# Redesigning a minibinder against RsfS

The target is ribosomal silencing factor RsfS from Verrucomicrobiota.

Target sequence: MEPEELAKSCAQFASDKKAEGIVVLDMREISTFTDFFVICSGTSEPHLKAIAGEIESRLRVDHGVRPAAVDGFPASQWIVLDYMQVIVHVFHQERRDFYSLEDLWSDAPRLPLAL

Starting minibinder: MSLMEQVRETVKAAQKASPSVEEARRVERRVEQLMWKYEEEGYSKEEMLEKLLEELKEILAELLKKKAELEANQ

Co-folded model of the target and the binder:
Amino acid sequence: MEPEELAKSCAQFASDKKAEGIVVLDMREISTFTDFFVICSGTSEPHLKAIAGEIESRLRVDHGVRPAAVDGFPASQWIVLDYMQVIVHVFHQERRDFYSLEDLWSDAPRLPLAL
Amino acid sequence: MSLMEQVRETVKAAQKASPSVEEARRVERRVEQLMWKYEEEGYSKEEMLEKLLEELKEILAELLKKKAELEANQ
């Protein structure tokens, strides 16, 4: 599965679970560790798990794709799905600004999304 | 140069100093772990960025030293 297609699929699946503020950052020109970030928000820990679960399930079922790593910070509001060339960040809406990944990587172009 | 800009440039330098994509990925994971640690410890966003910058400079110095050692062994 091509990295851009993978990133856009993650964004669509997050949208299907009503994730908010979905952005895809194009990291290819500014980093060596990944090609895309997918960043989105949920309103509660169960909502974050539902978003991450939808992404994992749909990629597995529809494309046979599995993450290299999954990290959830206990009692935190941040789940990371690491697909190597695409990294998905699911934040609780109240914590997203504190971590400021979008500001940290503000020189990355954003992909247009049709969600 | 703003604090966020300093953090950004230091992370990018650490990634470029990394000898492999795998090490560059570990730098990113380390950044994520530090951010979470500082949030858990109750720092403000600005305090978190200050502490992150300090740690990133140490990480960068170690990566540059390791890179120089590897090149000396070629």
């Amino acid at each position: 599965m091509e990295p851009e297609e993978l990133a856009k699929s993650c964004a669509q699946f997050a949208s299907d679970k009503k994730a908010e503020g979905i952005v895809v950052l194009d990291m290819r020109e500014i980093s060596t560790f990944t090609d895309f970030f997918v960043i989105c928000s949920g309103t509660s820990e169960p909502h974050l798990k539902a978003i991450a679960g939808e992404i994992e399930s749909r990629l597995r079922v529809d494309h046979g794709v599995r993450p290299a790593a999954v990290d959830g910070f206990p009692a935190s509001q941040w789940i990371v799905l690491d697909y190597m060339q695409v990294i998905v960040h699911v934040f609780h809406q109240e914590r997203r600004d504190f971590y400021s990944l979008e500001d940290l990587w503000s020189d990355a172009p954003r992909l247009p999304l049709a969600l | 140069m703003s604090l966020m800009e300093q953090v950004r440039e230091t992370v990018k330098a650490a990634q470029k100093a990394s000898p492999s994509v795998e090490e560059a990925r570990r730098v990113e994971r380390r950044v994520e772990q530090l951010m979470w640690k500082y949030e858990e410890e109750g720092y403000s966003k600005e305090e978190m960025l200050e502490k992150l910058l300090e740690e990133l400079k140490e990480i960068l110095a170690e990566l540059l030293k390791k890179k120089a050692e590897l090149e000396a062994n070629q």

Every structure and binding outcome here comes from computation, and none has been measured.

## Design 1: R25Y and W36D

Both replacements lie in the binder's second helix. Arg25 forms a salt bridge with target Asp82, lies against Phe33 and Met84, and hydrogen bonds to the Met84 backbone. Binder Trp36 rests on target Phe73 and Ser76.

Predicted binding is far weaker, so the starting sequence remains the running best. Tyr25 touches target Phe33 and Ile87 and hydrogen bonds to Asp82, while Asp36 meets target Phe73 and Tyr99. Losing a positive charge and adding a negative one may suit this acidic surface poorly, though neither replacement can be singled out.

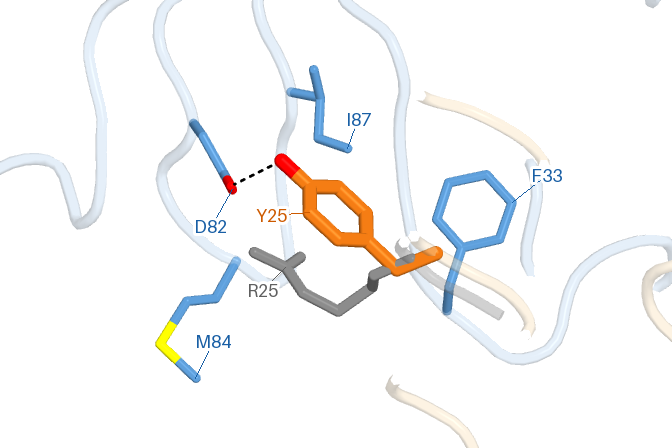
R25Y near target Phe33, Asp82, Met84 and Ile87, with the old side chain gray, the new one orange and target residues blue. In every panel, a dashed line is a polar contact in that particular model; only those that persist from model to model count as bonds in the text.

## Design 2: E28D and E39M

In the same helix, Glu28 touches target Phe33. Binder Glu39 pairs with target Arg95 and sits against Phe98 and Tyr99.

The pair is predicted to strengthen binding and becomes the running best. Asp28 still touches target Phe33, while Met39 gives up the salt bridge and contacts target Ser76, Phe98 and Tyr99. A flexible, nonpolar side chain plausibly suits those rings better than a carboxylate, but this design alone cannot divide the credit.

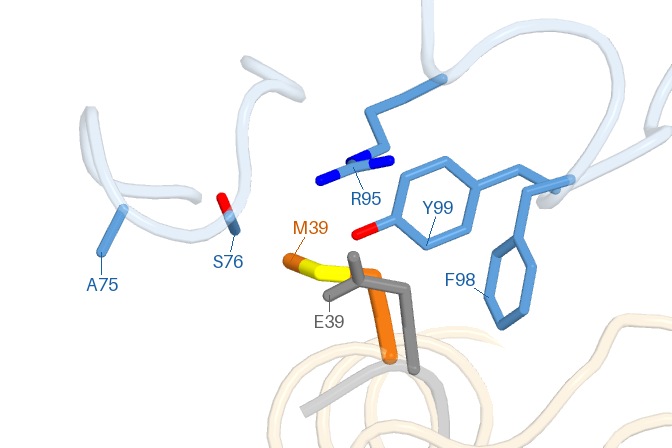
E39M beside target Ser76, Arg95, Phe98 and Tyr99.

## Design 3: W36R

In the running best, Trp36 spreads across target Asp71, Gly72, Ser76, Trp78 and Tyr99.

With arginine here, the binder is predicted to bind better, and W36R is carried forward with E28D and E39M. Arg36 forms a salt bridge with target Asp71, lies along Trp78 and hydrogen bonds to its backbone. Arginine probably fits because it combines a long stem that can rest on a ring with a charged, hydrogen-bonding tip.

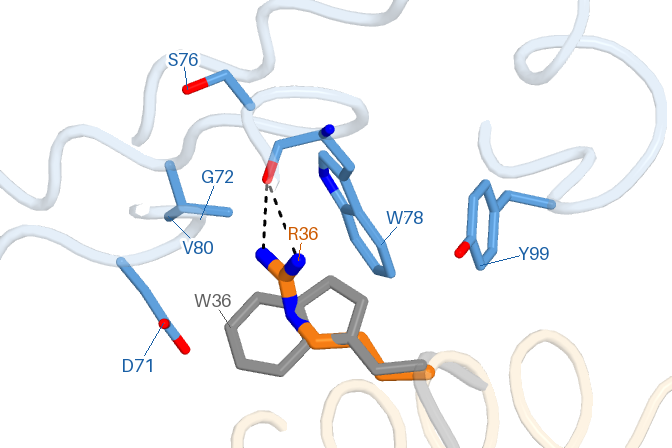
W36R with target Asp71, Trp78 and their neighbors.

## Design 4: Y43I and K45L

Tyr43, in a binder loop, only grazes target Phe98. Lys45, in the third helix, forms a salt bridge with target Asp97, hydrogen bonds to its backbone and to Ser100, and leans on Phe98.

These replacements are predicted to diminish binding sharply and are dropped. The Ile43 backbone hydrogen bonds to target Tyr99, which Leu45 also touches, while binder Met39 loses target Phe98. Leucine cannot reproduce lysine's polar contacts, a likely cost, although Ile43 may contribute too.

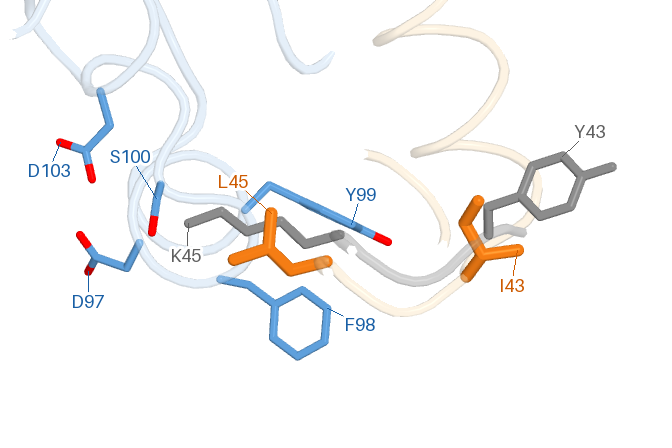
K45L and Y43I near target Asp97, Phe98, Tyr99 and Ser100.

## Design 5: E32N and M39F

Glu32, in the second helix, rests on target Trp78, close to the like charge of Asp71. Binder Met39 now nestles against target Arg95, Phe98 and Tyr99.

The design is predicted to bind much worse than the running best. Asn32 makes no lasting contact, and Phe39 meets target Gln77, Trp78 and Arg95 while leaving Phe98 and Tyr99. A rigid ring may not fit where methionine does, but the lost contact at position 32 could also matter.

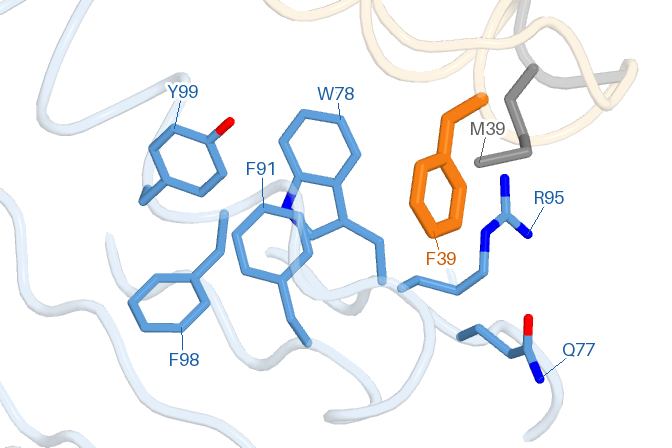
M39F among target Gln77, Trp78, Arg95, Phe98 and Tyr99.

## Design 6: K45R

Binder Lys45, which engages target Asp97, Phe98 and Ser100, becomes arginine.

Predicted binding is essentially unchanged, and lysine stays. Arg45 preserves the hydrogen bonds and the Phe98 contact, moving its salt bridge from target Asp97 to Asp103. Either long, positive side chain appears to serve.

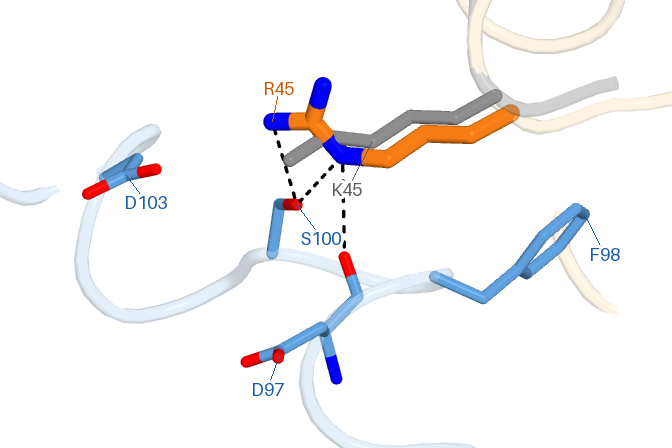
K45R beside target Asp97, Phe98, Ser100 and Asp103.

## Design 7: M35K and Y43Q

Met35, in the second helix, contacts target Trp78, Tyr99 and Leu101. Binder Tyr43 sits at the fringe of target Phe98.

The prediction hardly moves, and neither replacement is kept. Lys35 still lies against target Trp78 and Tyr99 and adds a hydrogen bond to the Tyr99 backbone, while Gln43 remains peripheral. Lysine's carbon chain probably stands in for methionine. Binder Arg36 loses its salt bridge here, so that bridge may be only part of its value.

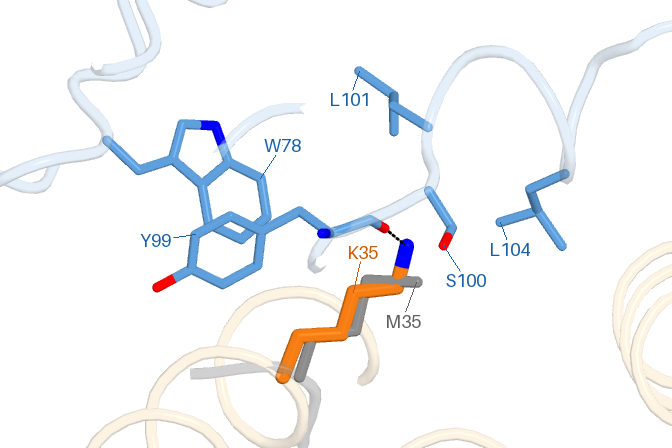
M35K near target Trp78, Tyr99 and Leu101.

## Design 8: A24L and Y38F

Both positions belong to the second helix, where Ala24 touches target Phe33 and Tyr38 just brushes target Phe98.

Predicted binding is weaker, leaving the running best in place. Leu24 only skims target Ser31, Thr32 and Phe33, Phe38 stays marginal, and binder Gln15 shifts from target Phe33 to Trp105. Leucine's bulk may disturb the fit around Phe33, though the missing hydroxyl at position 38 cannot be excluded.

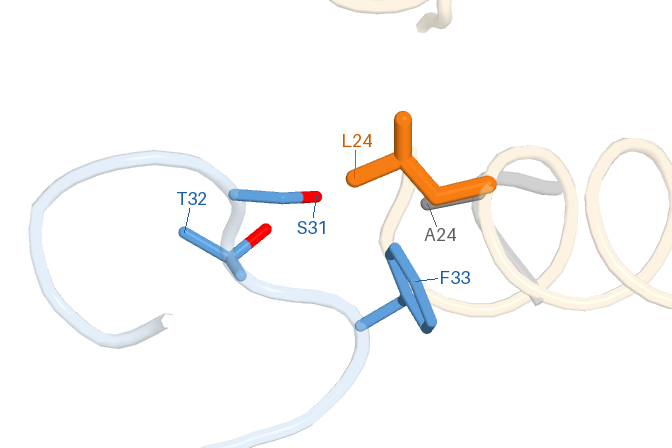
A24L next to target Ser31, Thr32 and Phe33.

## Design 9: M48Y

Met48, in the binder's third helix, lies against target Phe98.

Tyrosine is predicted to weaken binding and is not retained. It keeps the Phe98 contact, reaches target Tyr99 and hydrogen bonds to that residue's backbone. These contacts do not explain the decline, and they show that touching more of the target need not improve a prediction.

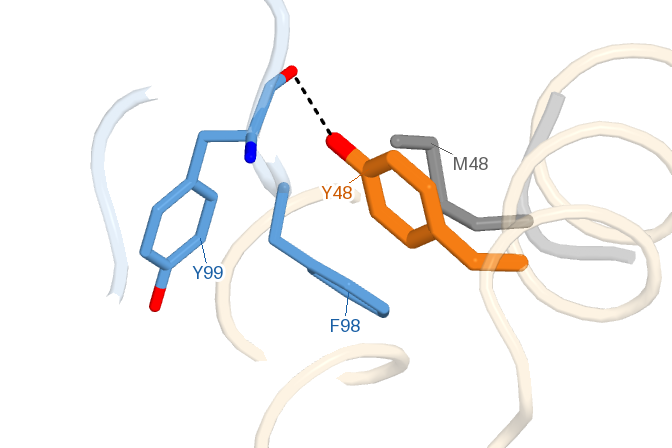
M48Y with target Phe98 and Tyr99.

## Design 10: E32V

Valine replaces binder Glu32, which touches target Trp78 near the negative Asp71.

Predicted binding holds steady, so glutamate remains. Val32 keeps the Trp78 contact and removes the clash of charges, which suggests that this repulsion costs little.

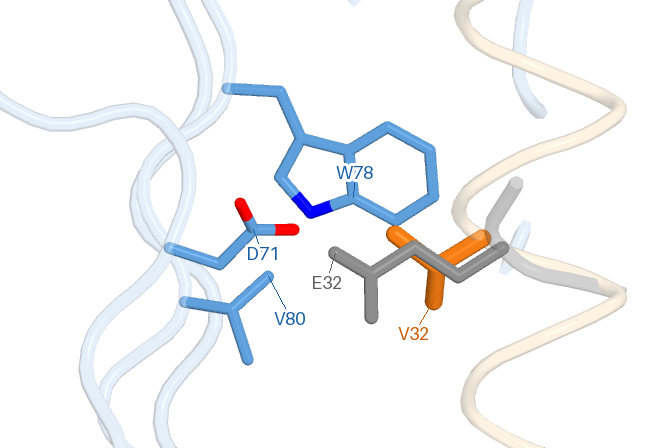
E32V beside target Asp71, Trp78 and Val80.

## Design 11: R36Y

Binder Arg36 pairs with target Asp71 and holds Trp78 through both its ring and its backbone.

The tyrosine version is predicted to bind worse, and arginine stays. Tyr36 contacts only target Phe73. Like tryptophan before it, this aromatic residue lacks arginine's charge and its hydrogen bond to the Trp78 backbone, probably explaining why both do less well.

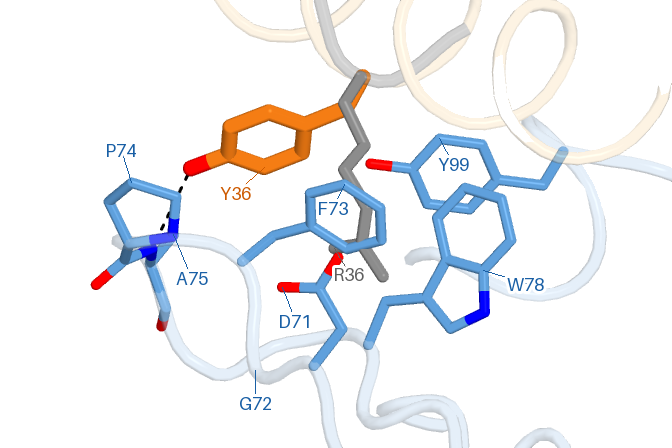
R36Y near target Asp71, Phe73 and Trp78.

## Design 12: R25E

This replacement reverses the charge of binder Arg25, which bridges to target Asp82 and lies against Phe33 and Met84.

Predicted binding is much weaker, and the replacement is discarded. Glu25 keeps Phe33 but loses Met84 and places a negative charge beside Asp82. Turning attraction into repulsion is the likely cause.

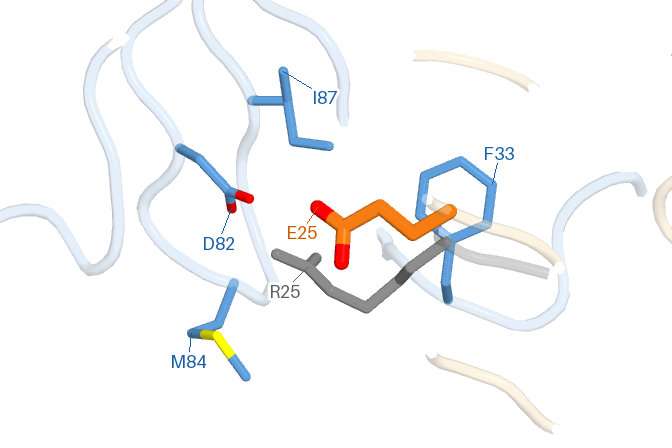
R25E with target Phe33, Asp82 and Met84.

## Design 13: K12R and E32Q

Lys12, in the first helix, forms a salt bridge with target Asp107. Binder Glu32 sits on target Trp78, near Asp71.

The pair makes no appreciable difference to predicted binding and is left out. Arg12 retains the bridge, touches target Trp105 and hydrogen bonds to the Leu104 backbone, while Gln32 keeps target Trp78. These conservative changes seem to preserve what matters without adding much.

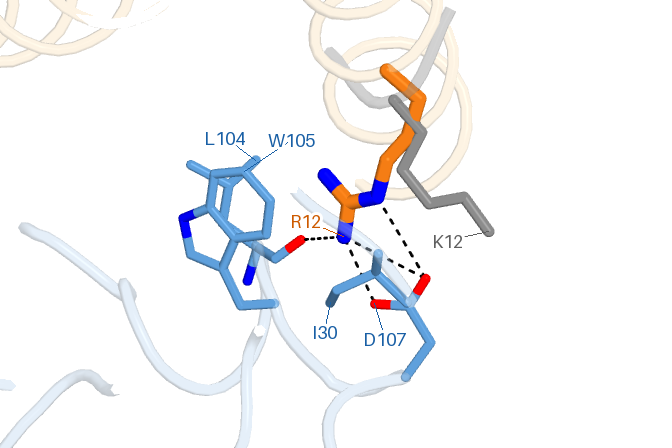
K12R beside target Leu104, Trp105 and Asp107.

## Design 14: R25S

Small, neutral serine replaces binder Arg25 at target Phe33, Asp82 and Met84.

It is predicted to diminish binding greatly, so arginine is retained. Ser25 reaches only Phe33. Because serine brings no repelling charge, the loss of arginine's own contacts seems enough to do the damage. Tyrosine and glutamate also lack both the Asp82 salt bridge and the Met84 contact.

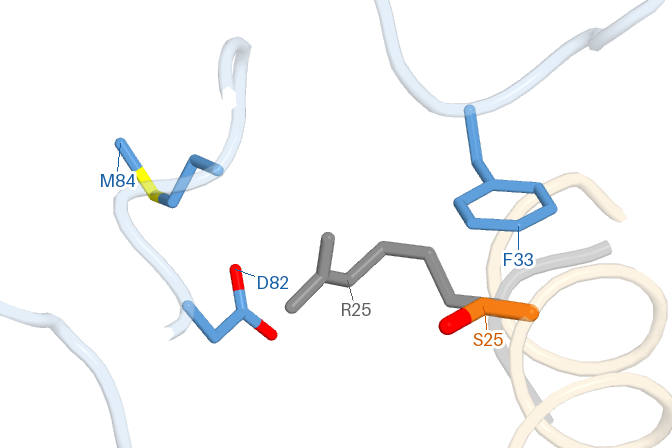
R25S near target Phe33, Asp82 and Met84.

## Design 15: K12L and E32R

Binder Lys12 pairs with target Asp107, and binder Glu32 lies on target Trp78 close to Asp71.

Predicted binding stays about level, and the running best stands. Leu12 exchanges the salt bridge for contact with target Trp105. Arg32 gains a bridge to target Asp71 and touches Trp78 and Val80. Both positions may be tolerant, or a gain at one may cancel a loss at the other.

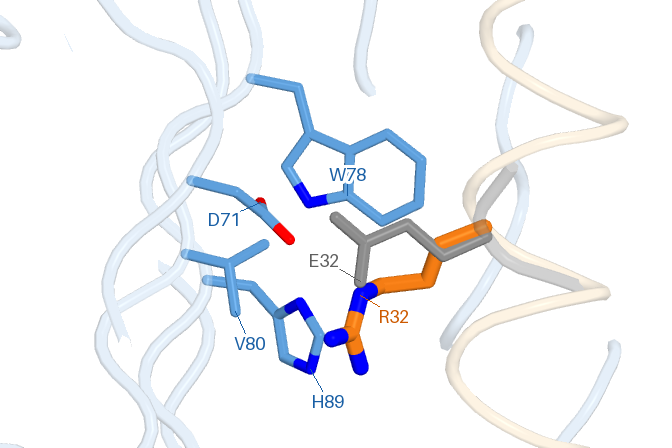
E32R among target Asp71, Trp78 and Val80.

## Design 16: R8L and R25S

Arg8, in the first helix, rests on target Leu104 and hydrogen bonds to Ser106 and the Asp103 backbone. Binder Arg25 engages target Phe33, Asp82 and Met84.

Together the replacements are predicted to weaken binding severely, and both are dropped. The complex cannot be modelled reliably enough to describe new contacts. R25S is already very costly alone, so little can be inferred about Leu8.

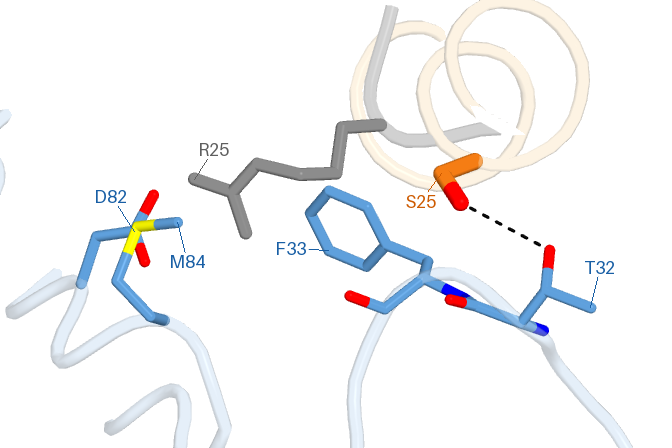
R25S with target Thr32, Phe33, Asp82 and Met84.

## Design 17: R8Q

Glutamine replaces binder Arg8, which contacts target Asp103, Leu104 and Ser106.

The design is predicted to bind about as well as the running best, which keeps arginine. Gln8 reproduces the hydrogen bonds and the Leu104 contact. Reach and hydrogen bonding therefore seem to matter more here than charge.

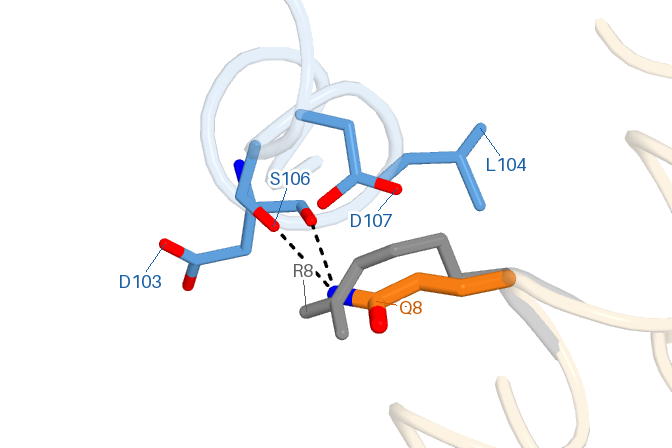
R8Q beside target Asp103, Leu104 and Ser106.

## Design 18: D28E

Binder Asp28, which touches target Phe33, reverts to the original glutamate.

Predicted binding is much the same, and aspartate stays. Glu28 also touches Phe33. This indifference suggests that E39M supplied the gain in design 2, although the comparison is now made with Arg36 present.

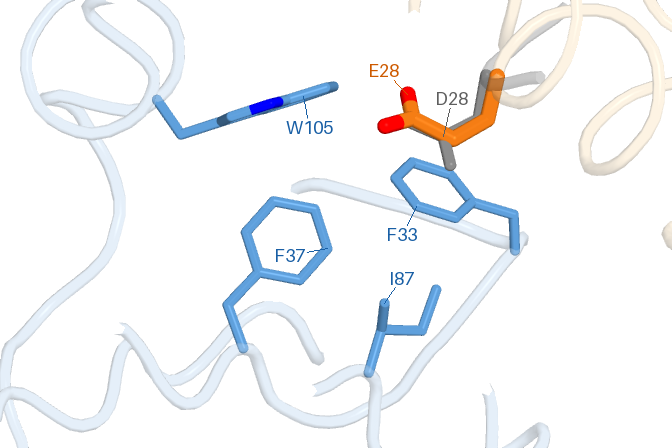
D28E near target Phe33, Phe37, Ile87 and Trp105.

## Design 19: M4Q

Met4, early in the first helix, lies against target Asp103.

Glutamine is predicted to diminish binding and is not adopted. Gln4 still touches Asp103, but binder Arg8 loses its hydrogen bond to that residue's backbone and forms a salt bridge with target Asp107. Methionine may help seat this helix, though the contacts give no clear explanation.

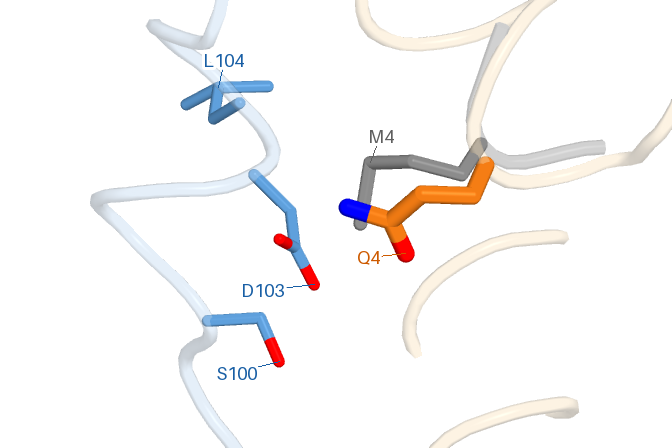
M4Q with target Ser100, Asp103 and Leu104.

## The final design

The best overall is design 3, carrying E28D, W36R and E39M. It is predicted to bind far better than the starting minibinder, with a confidently modelled interface.

Final sequence: MSLMEQVRETVKAAQKASPSVEEARRVDRRVEQLMRKYMEEGYSKEEMLEKLLEELKEILAELLKKKAELEANQ

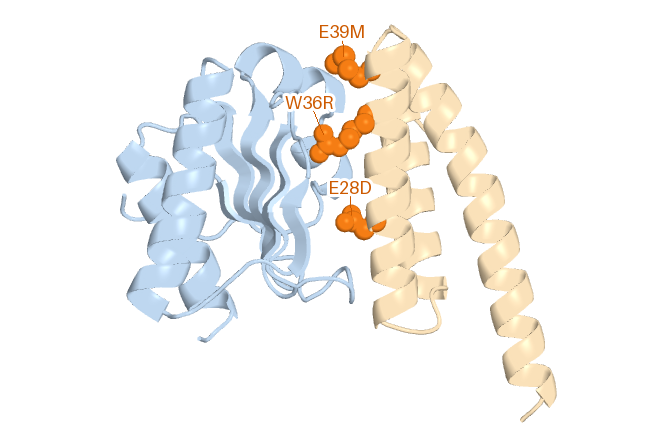
The whole final complex, with the target pale blue, the binder pale orange and side chains that differ from the start as orange spheres.

## What RsfS wants from a binder

The predictions favor long, positive side chains where the target's acids border its aromatic rings. Binder Arg25, spanning target Phe33, Asp82 and Met84, is the clearest case. Arginine is also preferred at position 36, facing target Asp71 and Trp78, and either lysine or arginine suits position 45, near target Asp97, Phe98 and Ser100.

Against target Phe98 and Tyr99, the predictions favor flexible, nonpolar methionine at binder position 39, with Met48 alongside on Phe98. The first helix does best keeping Met4, with a long hydrogen bond donor at position 8, while Val7 and Val11 cover target Leu104 and Trp105, untested by replacement. Binder positions 12, 28, 32 and 35 appear more forgiving, though some were varied only in pairs.

The modelled outcomes argue against small or acidic residues at binder position 25, aromatic rings at 36, tyrosine at 48 and glutamine at 4. They also caution against Leu24, Phe39 and Leu45, each seen only alongside another replacement.